# Tuning a minibinder against a Saccharibacteria four-helix bundle protein

Target sequence: MTGKIQNFTQLDAWRQSHELVLEVFRHCKKMPQYDSLKQQMERSALSITSNIAEGFGRQSFQDKKHFYIIARGSGYELLNQLIVAKDTGRLGEEEFDKLTQFSLDSTRLIHGLIRSLVKNDNTNS

Starting binder: MTLEELQGMTPNMVMTIVMMSYPDEAVDIAFEKYRVWRRDPDNPELRREFIELAHEVMEEFRNQ

Folding the sequences together gives this model.
């Protein structure tokens, strides 16, 4: 039968990361328009899904891995920014905990994508 | 970090520290237990078990 994954929106890593993006943007609407941390959080979140989409479109495992590693790095950057947002009073404790949970789930699934490429790349004839 | 310090944190914060600061092997071990806690997050025994495991993992991988 044909393969199940035909485009990046079908990847669990992308879907969970997209939910994270939506939650980050929903929170960021509450922040002042010119808050520099707001802008950085939005950029970091979009970078996650953008790099998953980019990696999905690459042909070689090495190119795919490169973009998925960038996506994971953006996830770490967002986790840092969430801590800063909590400690500077921009996020309440409950909202911080929820966004952190989305971020952990996104980052873990991206890690799974990276590992799947290593496993396939290590095949031996 | 000491066990007492970790016991004062939420599991999400503890898991964040592990994910950001420790090798993939440590993250894999901790995340499996974290997922168990996530299924029943109001269970104090599961919370305690996760925090204790995370502490053990942090100690094991601290010098690597």
């Amino acid at each position: 039968m044909t393969g199940k994954i035909q485009n990046f929106t079908q990847l669990d890593a992308w879907r969970q990361s997209h939910e994270l993006v939506l939650e980050v943007f929903r929170h960021c609407k509450k922040m002042p328009q010119y808050d520099s941390l707001k802008q950085q959080m939005e950029r970091s979140a979009l970078s996650i899904t953008s790099n998953i989409a980019e990696g999905f479109g690459r042909q070689s495992f090495q190119d795919k891995k490169h973009f998925y590693i960038i996506a994971r790095g953006s996830g770490y950057e967002l986790l840092n920014q969430l801590i800063v947002a909590k400690d500077t009073g921009r996020l309440g404790e409950e909202e911080f905990d929820k966004l952190t949970q989305f971020s952990l789930d996104s980052t873990r699934l991206i890690h799974g994508l990276i590992r799947s490429l290593v496993k396939n790349d290590n095949t031996n004839s | 970090m000491t066990l007492e310090e970790l016991q004062g944190m939420t599991p999400n914060m503890v898991m964040t520290i592990v994910m950001m600061s420790y090798p993939d092997e440590a993250v894999d071990i901790a995340f499996e237990k974290y997922r168990v806690w996530r299924r029943d997050p109001d269970n104090p025994e599961l919370r305690r078990e996760f925090i204790e495991l995370a502490h053990e993992v942090m100690e094991e991988f601290r010098n690597q």

The target is a four-helix bundle protein from unclassified Candidatus Saccharibacteria. Its helical site combines hydrophobic Leu79, Ile83 and Leu104 with acidic Asp97 and Asp105 and basic Lys86, Arg108 and Arg115. The binder has 64 residues, and every target residue named here is numbered above that.

All structures and outcomes are computed predictions, not measurements. Each variant is made from, and compared with, the baseline: the best design so far.

## 1. Phe31 to Ile

Phe31 rests against target Leu104 and Arg108. How does Ile change binding?

Result: It sharply erodes predicted binding, leaving no reliable pose. The smaller, branched side chain probably cannot replace the ring's broad surface.

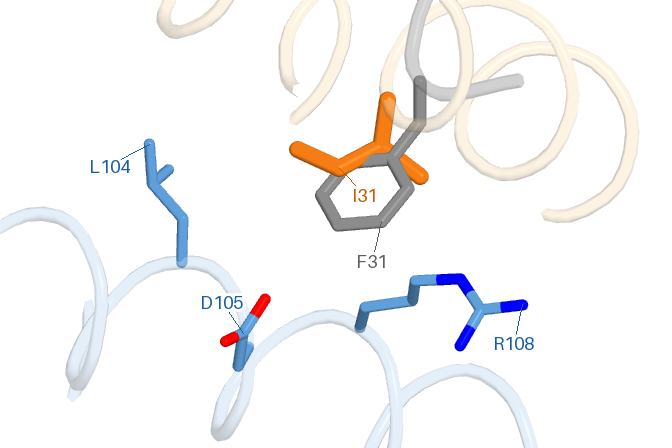
Phe31 to Ile, with the old side chain gray, the new one orange, and target Leu104, Asp105 and Arg108 blue. The close-ups each come from a single predicted structure, whose polar contacts are dashed; the text follows the consensus of the predictions, so the two can differ.

## 2. Asp24 to Glu

Asp24 touches target His111. True or false: Glu would favor binding.

Result: True, as modelled, and this becomes the baseline. Glu24 keeps that contact, hydrogen-bonds to His111 and forms a salt bridge with Arg115, probably because its extra methylene extends its reach.

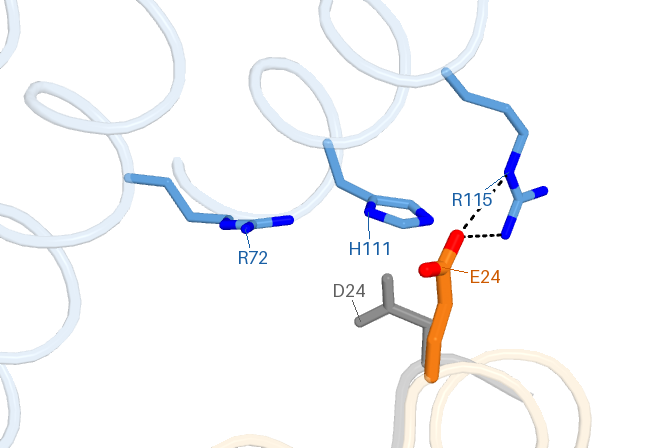
Asp24 to Glu, with target Arg72, His111 and Arg115.

## 3. Asn12 to Arg, Met20 to Trp, Asp28 to Tyr

Asn12 hydrogen-bonds to target Asp97, Met20 touches Leu79 and Asn80, and Asp28 pairs with Arg108 and Arg115. Would these mutations hurt binding?

Result: Yes, predicted binding suffers badly. No convincing complex emerges, perhaps through crowding and lost charge pairing.

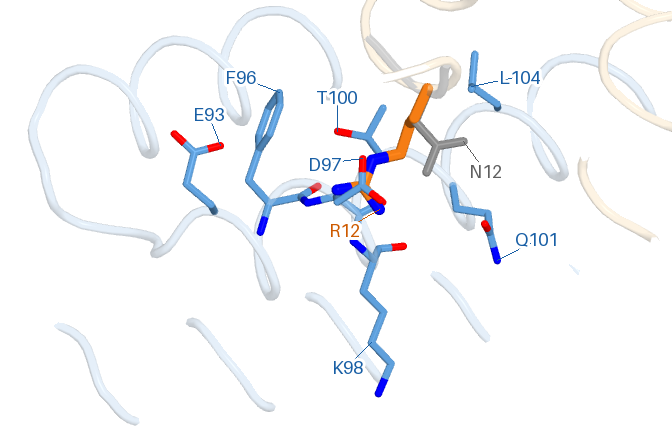
Asn12 to Arg, overlaid on the earlier pose, with target Asp97 and Gln101.

## 4. Asp28 to Tyr, Arg38 to Pro

Asp28 forms salt bridges with target Arg108 and Arg115, and Arg38 with Asp105. Do the replacements improve recognition?

Result: No, predicted recognition worsens greatly, and placement becomes uncertain. Both charges disappear, and proline may disrupt the binder's helix.

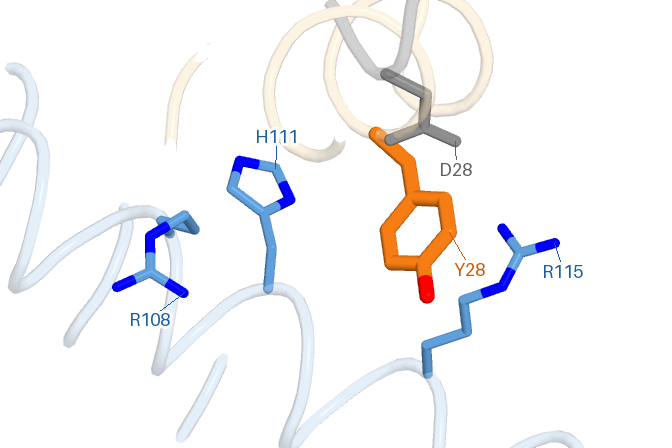
Asp28 to Tyr, with target Arg108, His111 and Arg115.

## 5. Met15 to Trp, Thr16 to Ile, Tyr34 to Leu

Met15 and Tyr34 contact target Leu104, while Thr16 meets Leu79. True or false: this variant binds more weakly.

Result: True, it is predicted to be much weaker, with no dependable pose. Reshaping the packing around Leu104 may be responsible.

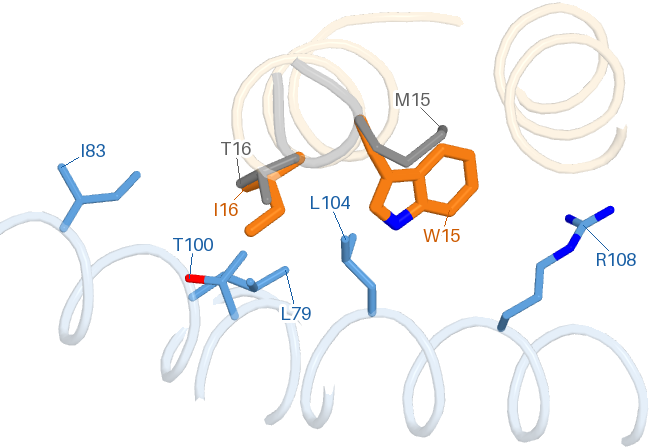
Thr16 to Ile and Met15 to Trp, overlaid on the earlier pose, with target Leu79 and Leu104.

## 6. Thr16 to Asp, Glu24 to Gln, Phe31 to Leu

Thr16 touches target Leu79, Glu24 engages His111 and Arg115, and Phe31 lies against Arg108. What happens to binding?

Result: Computed binding erodes severely, and the pose is unresolved. Possible causes include a charge beside Leu79, a lost salt bridge and the missing ring.

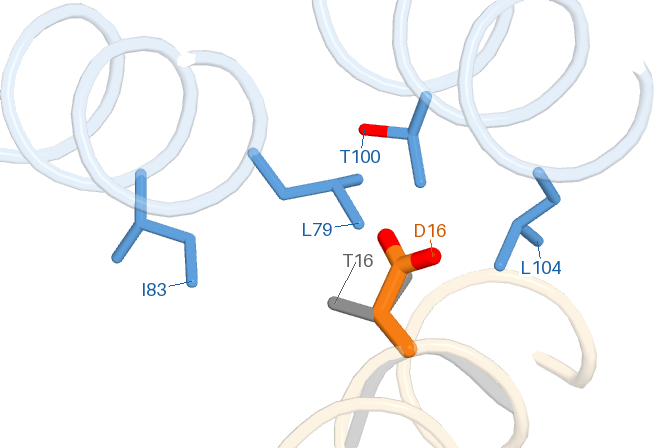
Thr16 to Asp, overlaid on the earlier pose, with target Leu79 and Ile83.

## 7. Arg62 to Ala

Arg62 makes no lasting target contact. True or false: Ala would favor binding.

Result: False; predicted binding is about the same, so the baseline stays. Ala62 makes no lasting contact either, which probably explains the indifference.

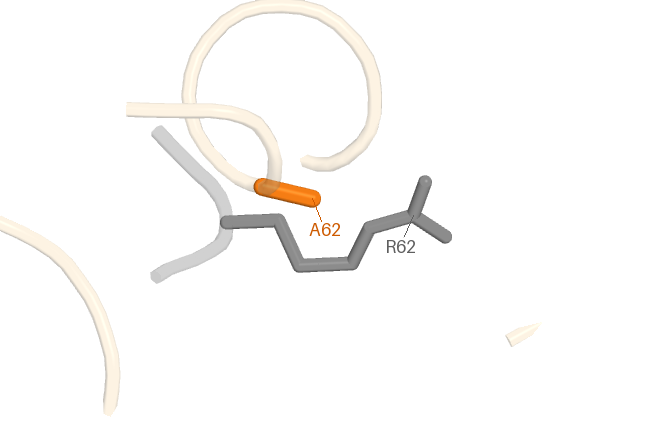
Arg62 to Ala, with no target residue near enough to draw.

## 8. Thr10 to Ser, Met20 to Ile, Asp42 to Lys

In the binder's loops, Thr10 hydrogen-bonds to target Asp97 and Asp42 has no regular partner. Helical Met20 touches Leu79 and Asn80. Would this set hurt binding?

Result: No, it is predicted to help, and all three mutations carry forward. Ile20 contacts Tyr76 and Leu79, and Glu24 gains a salt bridge with Arg72. Ser10 and Lys42 make no persistent contact, and Asn12 loses some contact with Asp97. Isoleucine may suit this hydrophobic patch, though its effect is not isolated.

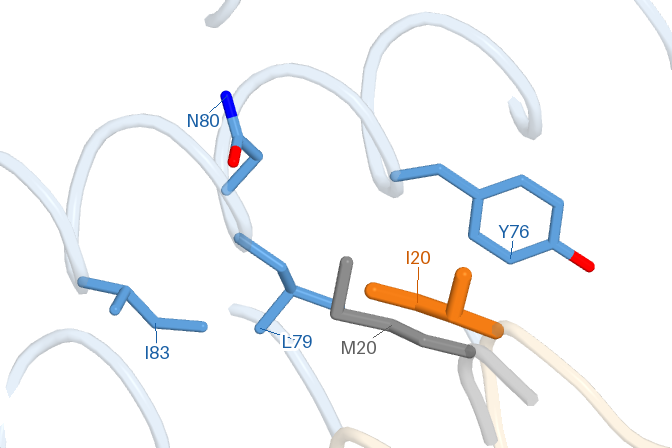
Met20 to Ile, with target Tyr76, Leu79 and Asn80.

## 9. Thr16 to Ile, Val27 to Tyr, Phe31 to Gln

Thr16 meets target Leu79, Val27 grazes Arg108, and Phe31 covers Leu104 and Arg108. Does recognition improve?

Result: No, modelled recognition is far worse. Ile16 retains Leu79 and Tyr27 leans on Arg108, but Gln31 disengages and Ile20 loses Leu79. Removing the ring at 31 is a likely cause.

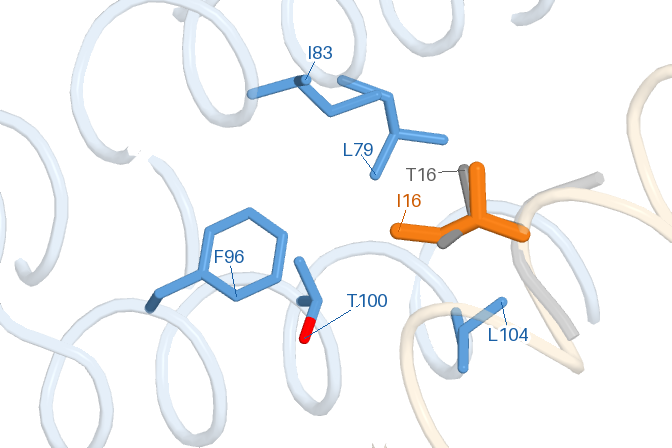
Thr16 to Ile, with target Leu79, Ile83 and Thr100.

## 10. Asp28 to Ile, Phe31 to Leu

Asp28 pairs with target Arg108 and Arg115, while Phe31 contacts Leu104 and Arg108. True or false: these mutations weaken binding.

Result: True, predicted binding falls steeply. Ile28 touches Arg115 and Leu31 touches Arg108, but position 28's salt bridges vanish and binder Arg35 sits near the like-charged Arg108. Hydrophobic contact seems a poor substitute for charge pairing here.

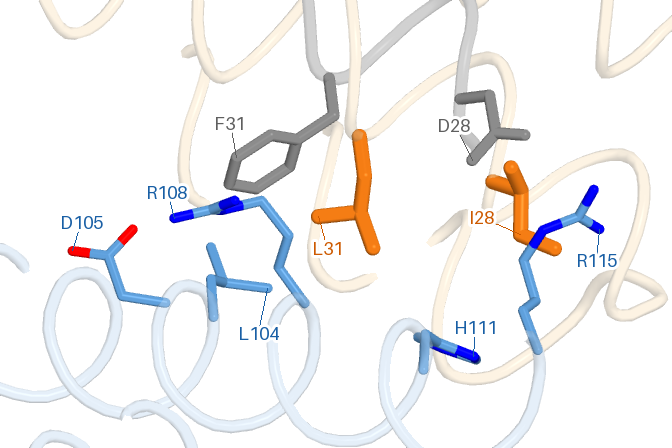
Phe31 to Leu and Asp28 to Ile, with target Leu104, Arg108 and Arg115.

## 11. Thr16 to Ile

Thr16 rests on target Leu79. How does Ile alone change binding?

Result: It leaves predicted binding about as is, and is not kept. Ile16 additionally reaches Ile83 and Thr100, but Asn12 loses its hydrogen bond to Gln101, possibly cancelling the gain. This suggests that the accompanying mutations drove the losses in variants 5 and 9.

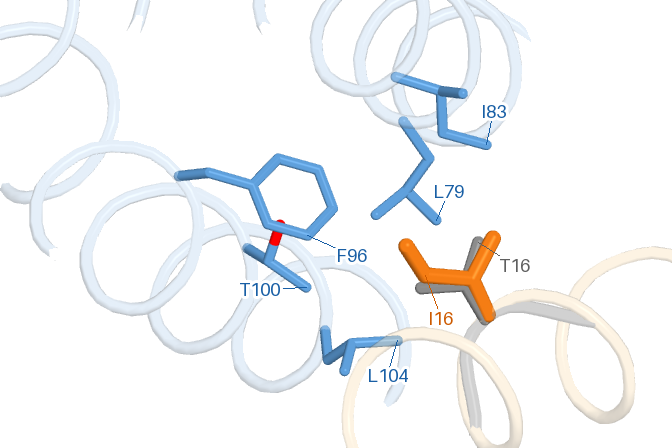
Thr16 to Ile, with target Leu79, Ile83 and Thr100.

## 12. Met15 to Val, Phe31 to Met

Both original residues contact target Leu104, and Phe31 also meets Arg108. True or false: this pair would favor binding.

Result: False; it is predicted to disfavor binding strongly, with no trustworthy pose. Both replacements remain hydrophobic, so size and shape probably matter too.

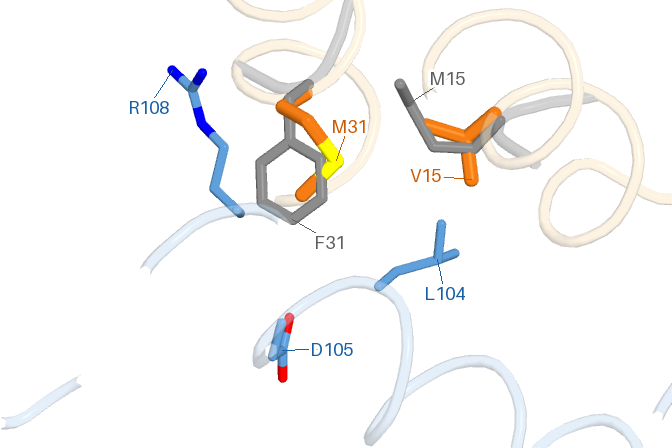
Phe31 to Met and Met15 to Val, overlaid on the earlier pose, with target Leu104 and Arg108.

## 13. Thr16 to Ala, Arg35 to Lys, Glu60 to Arg

Thr16 touches target Leu79, while Arg35 and Glu60 lack stable target contacts. Would this combination hurt binding?

Result: No, computed binding improves, making this the baseline. Ala16 only brushes Leu79, Ile83, Thr100 and Leu104, and Lys35 and Arg60 remain unengaged. Asn12 now touches Thr100 and Ile20 touches Asn80, although Glu24 loses its His111 hydrogen bond. Alanine may let its neighbors settle closer, but the contacts single out no cause.

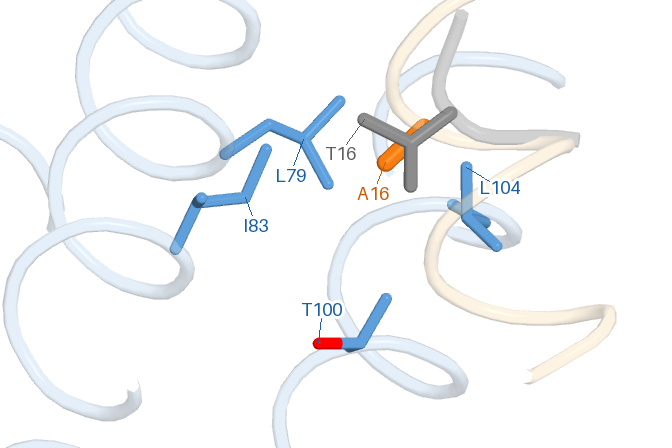
Thr16 to Ala, with target Leu79, Ile83, Thr100 and Leu104.

## 14. Met19 to Gln, Ile20 to Gly, Arg38 to Tyr

Met19 contacts target Leu79, Leu104, Thr107 and Arg108. Ile20 meets Leu79 and Asn80, and Arg38 pairs with Asp105. Does this variant improve recognition?

Result: No, predicted recognition worsens drastically, without a clear pose. Central hydrophobic packing and a salt bridge are probably lost together.

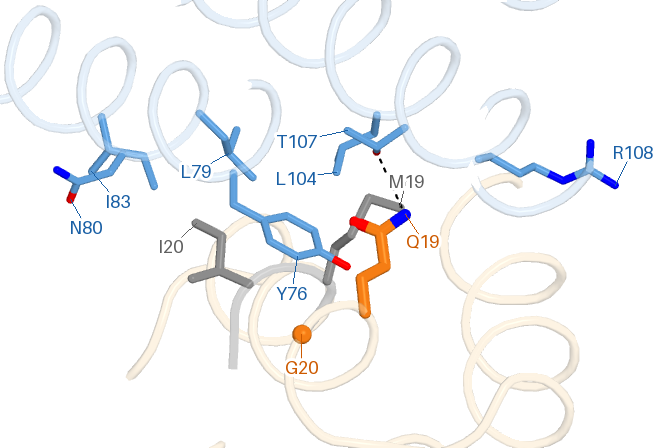
Met19 to Gln and Ile20 to Gly, with target Leu79, Asn80 and Leu104.

## 15. Met13 to Glu, Ser21 to Gly

Met13 lies against target Lys86 and Phe96, while Ser21 has no consistent partner. True or false: this variant binds more weakly.

Result: False, it is predicted to be stronger, and both mutations are kept. Glu13 touches Ile83 and Phe96 and forms a salt bridge with Lys86, which plausibly outweighs repulsion from nearby Asp87. Ser10 gains a hydrogen bond to Asp97. Gly21 stays unengaged but could contribute indirectly.

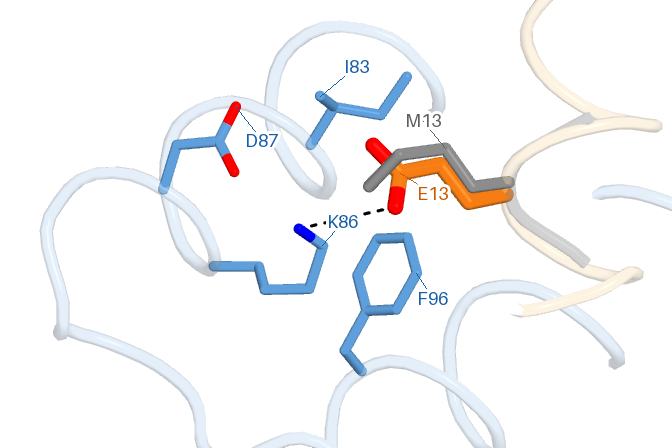
Met13 to Glu, with target Ile83, Lys86, Asp87 and Phe96.

## 16. Ala16 to Gln, Glu24 to Asp, Arg38 to Glu

Ala16 touches target Leu79, Glu24 engages His111 and Arg115, and Arg38 pairs with Asp105. How does binding change?

Result: Modelled binding erodes heavily, leaving the pose uncertain. Glu38 may repel Asp105, Gln16 may crowd the interface, and Asp24 reverses an earlier gain.

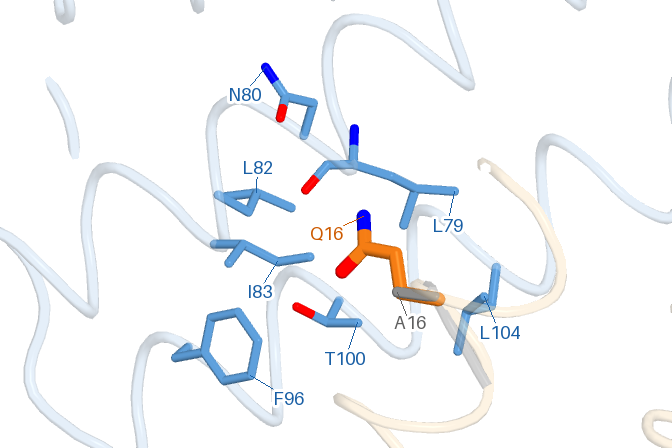
Ala16 to Gln, overlaid on the earlier pose, with target Leu79, Ile83 and Thr100.

## 17. Asn12 to Arg

Asn12 hydrogen-bonds to target Asp97 and Gln101 and touches Thr100. True or false: Arg would favor binding.

Result: False; predicted binding declines. Arg12 forms a salt bridge with Asp97 and still engages Thr100 and Gln101, but Ser10 loses its Asp97 hydrogen bond and Glu24 its Arg115 salt bridge. The longer side chain may shift the binder, costing more than it gains.

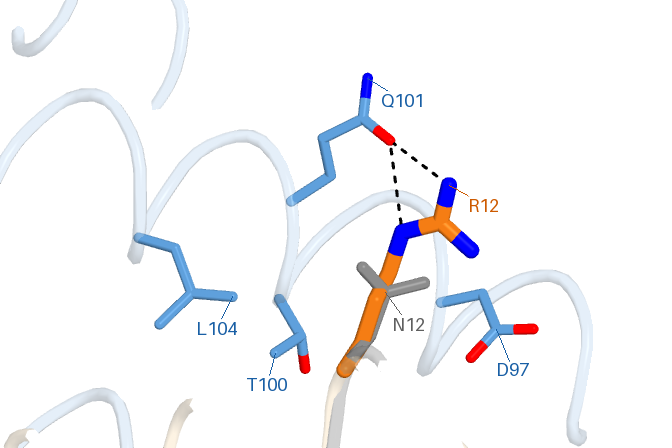
Asn12 to Arg, with target Asp97, Thr100 and Gln101.

## 18. Ser10 to Gln, Asp28 to Glu, Arg38 to Tyr

Ser10 hydrogen-bonds to target Asp97, Asp28 pairs with Arg108 and Arg115, and Arg38 with Asp105. Would these mutations hurt binding?

Result: Yes, predicted binding suffers greatly, with no credible placement. Tyr38 cannot form a salt bridge, though the other mutations may share the blame.

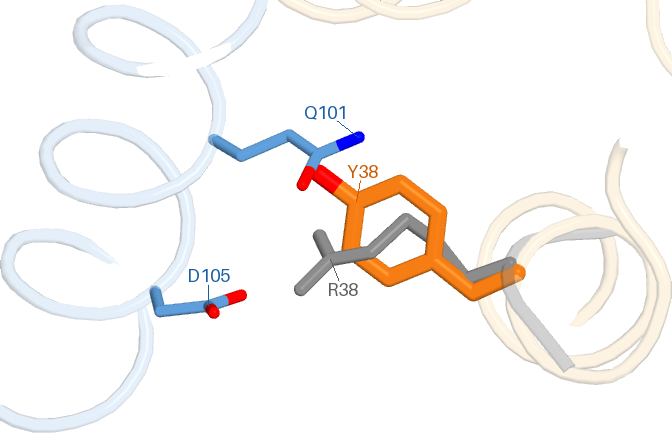
Arg38 to Tyr, overlaid on the earlier pose, with target Gln101 and Asp105.

## 19. Ala16 to Met, Ile20 to Val, Tyr34 to Phe

Ala16 and Ile20 touch target Leu79, Ile20 also meets Asn80, and Tyr34 contacts Leu104. Does recognition improve?

Result: No, computed recognition is much worse. Without a reliable pose, contacts cannot explain why, although methionine may be too long for position 16.

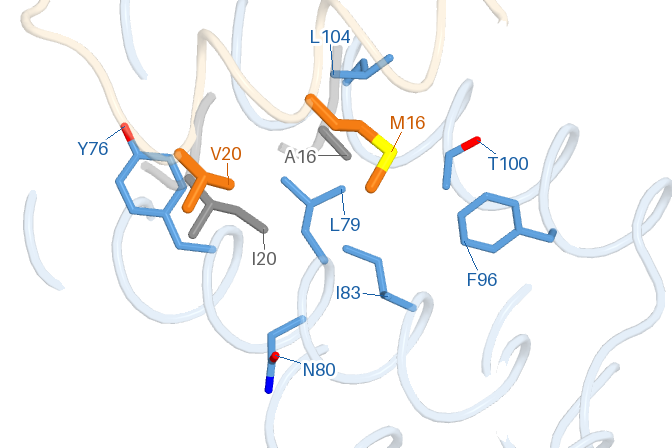
Ala16 to Met and Ile20 to Val, with target Leu79, Asn80 and Ile83.

## What this target wants

The best design is variant 15, predicted to bind far better than the start. It carries Thr10 to Ser, Met13 to Glu, Thr16 to Ala, Met20 to Ile, Ser21 to Gly, Asp24 to Glu, Arg35 to Lys, Asp42 to Lys and Glu60 to Arg.

Final binder: MTLEELQGMSPNEVMAIVMIGYPEEAVDIAFEKYKVWRRDPKNPELRREFIELAHEVMERFRNQ

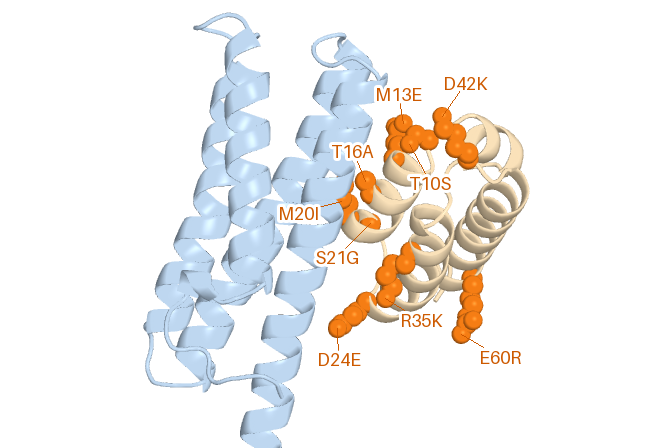
The final complex, with the target pale blue, the binder pale orange and side chains that differ from the start as orange spheres.

The binder's second and third helices carry the interface. The predictions favor a hydrophobic center, with Met15, Ala16, Met19, Ile20 and Tyr34 covering target Leu79 and Leu104, and the Phe31 ring against Arg108.

Around it, they favor complementary charges: Glu13 for target Lys86, Glu24 for Arg115, Asp28 for Arg108 and Arg115, and Arg38 for Asp105. Compact, polar Ser10 and Asn12 hydrogen-bond to Asp97. Single mutations support Asn12, Glu24 and Phe31, while the other preferences are inferred from contacts and combined mutations.

The predictions argue against losing the ring at 31, shortening Glu24 or placing arginine at 12. More tentatively, they discourage replacing Asp28 or Arg38, or putting a long or charged side chain at 16.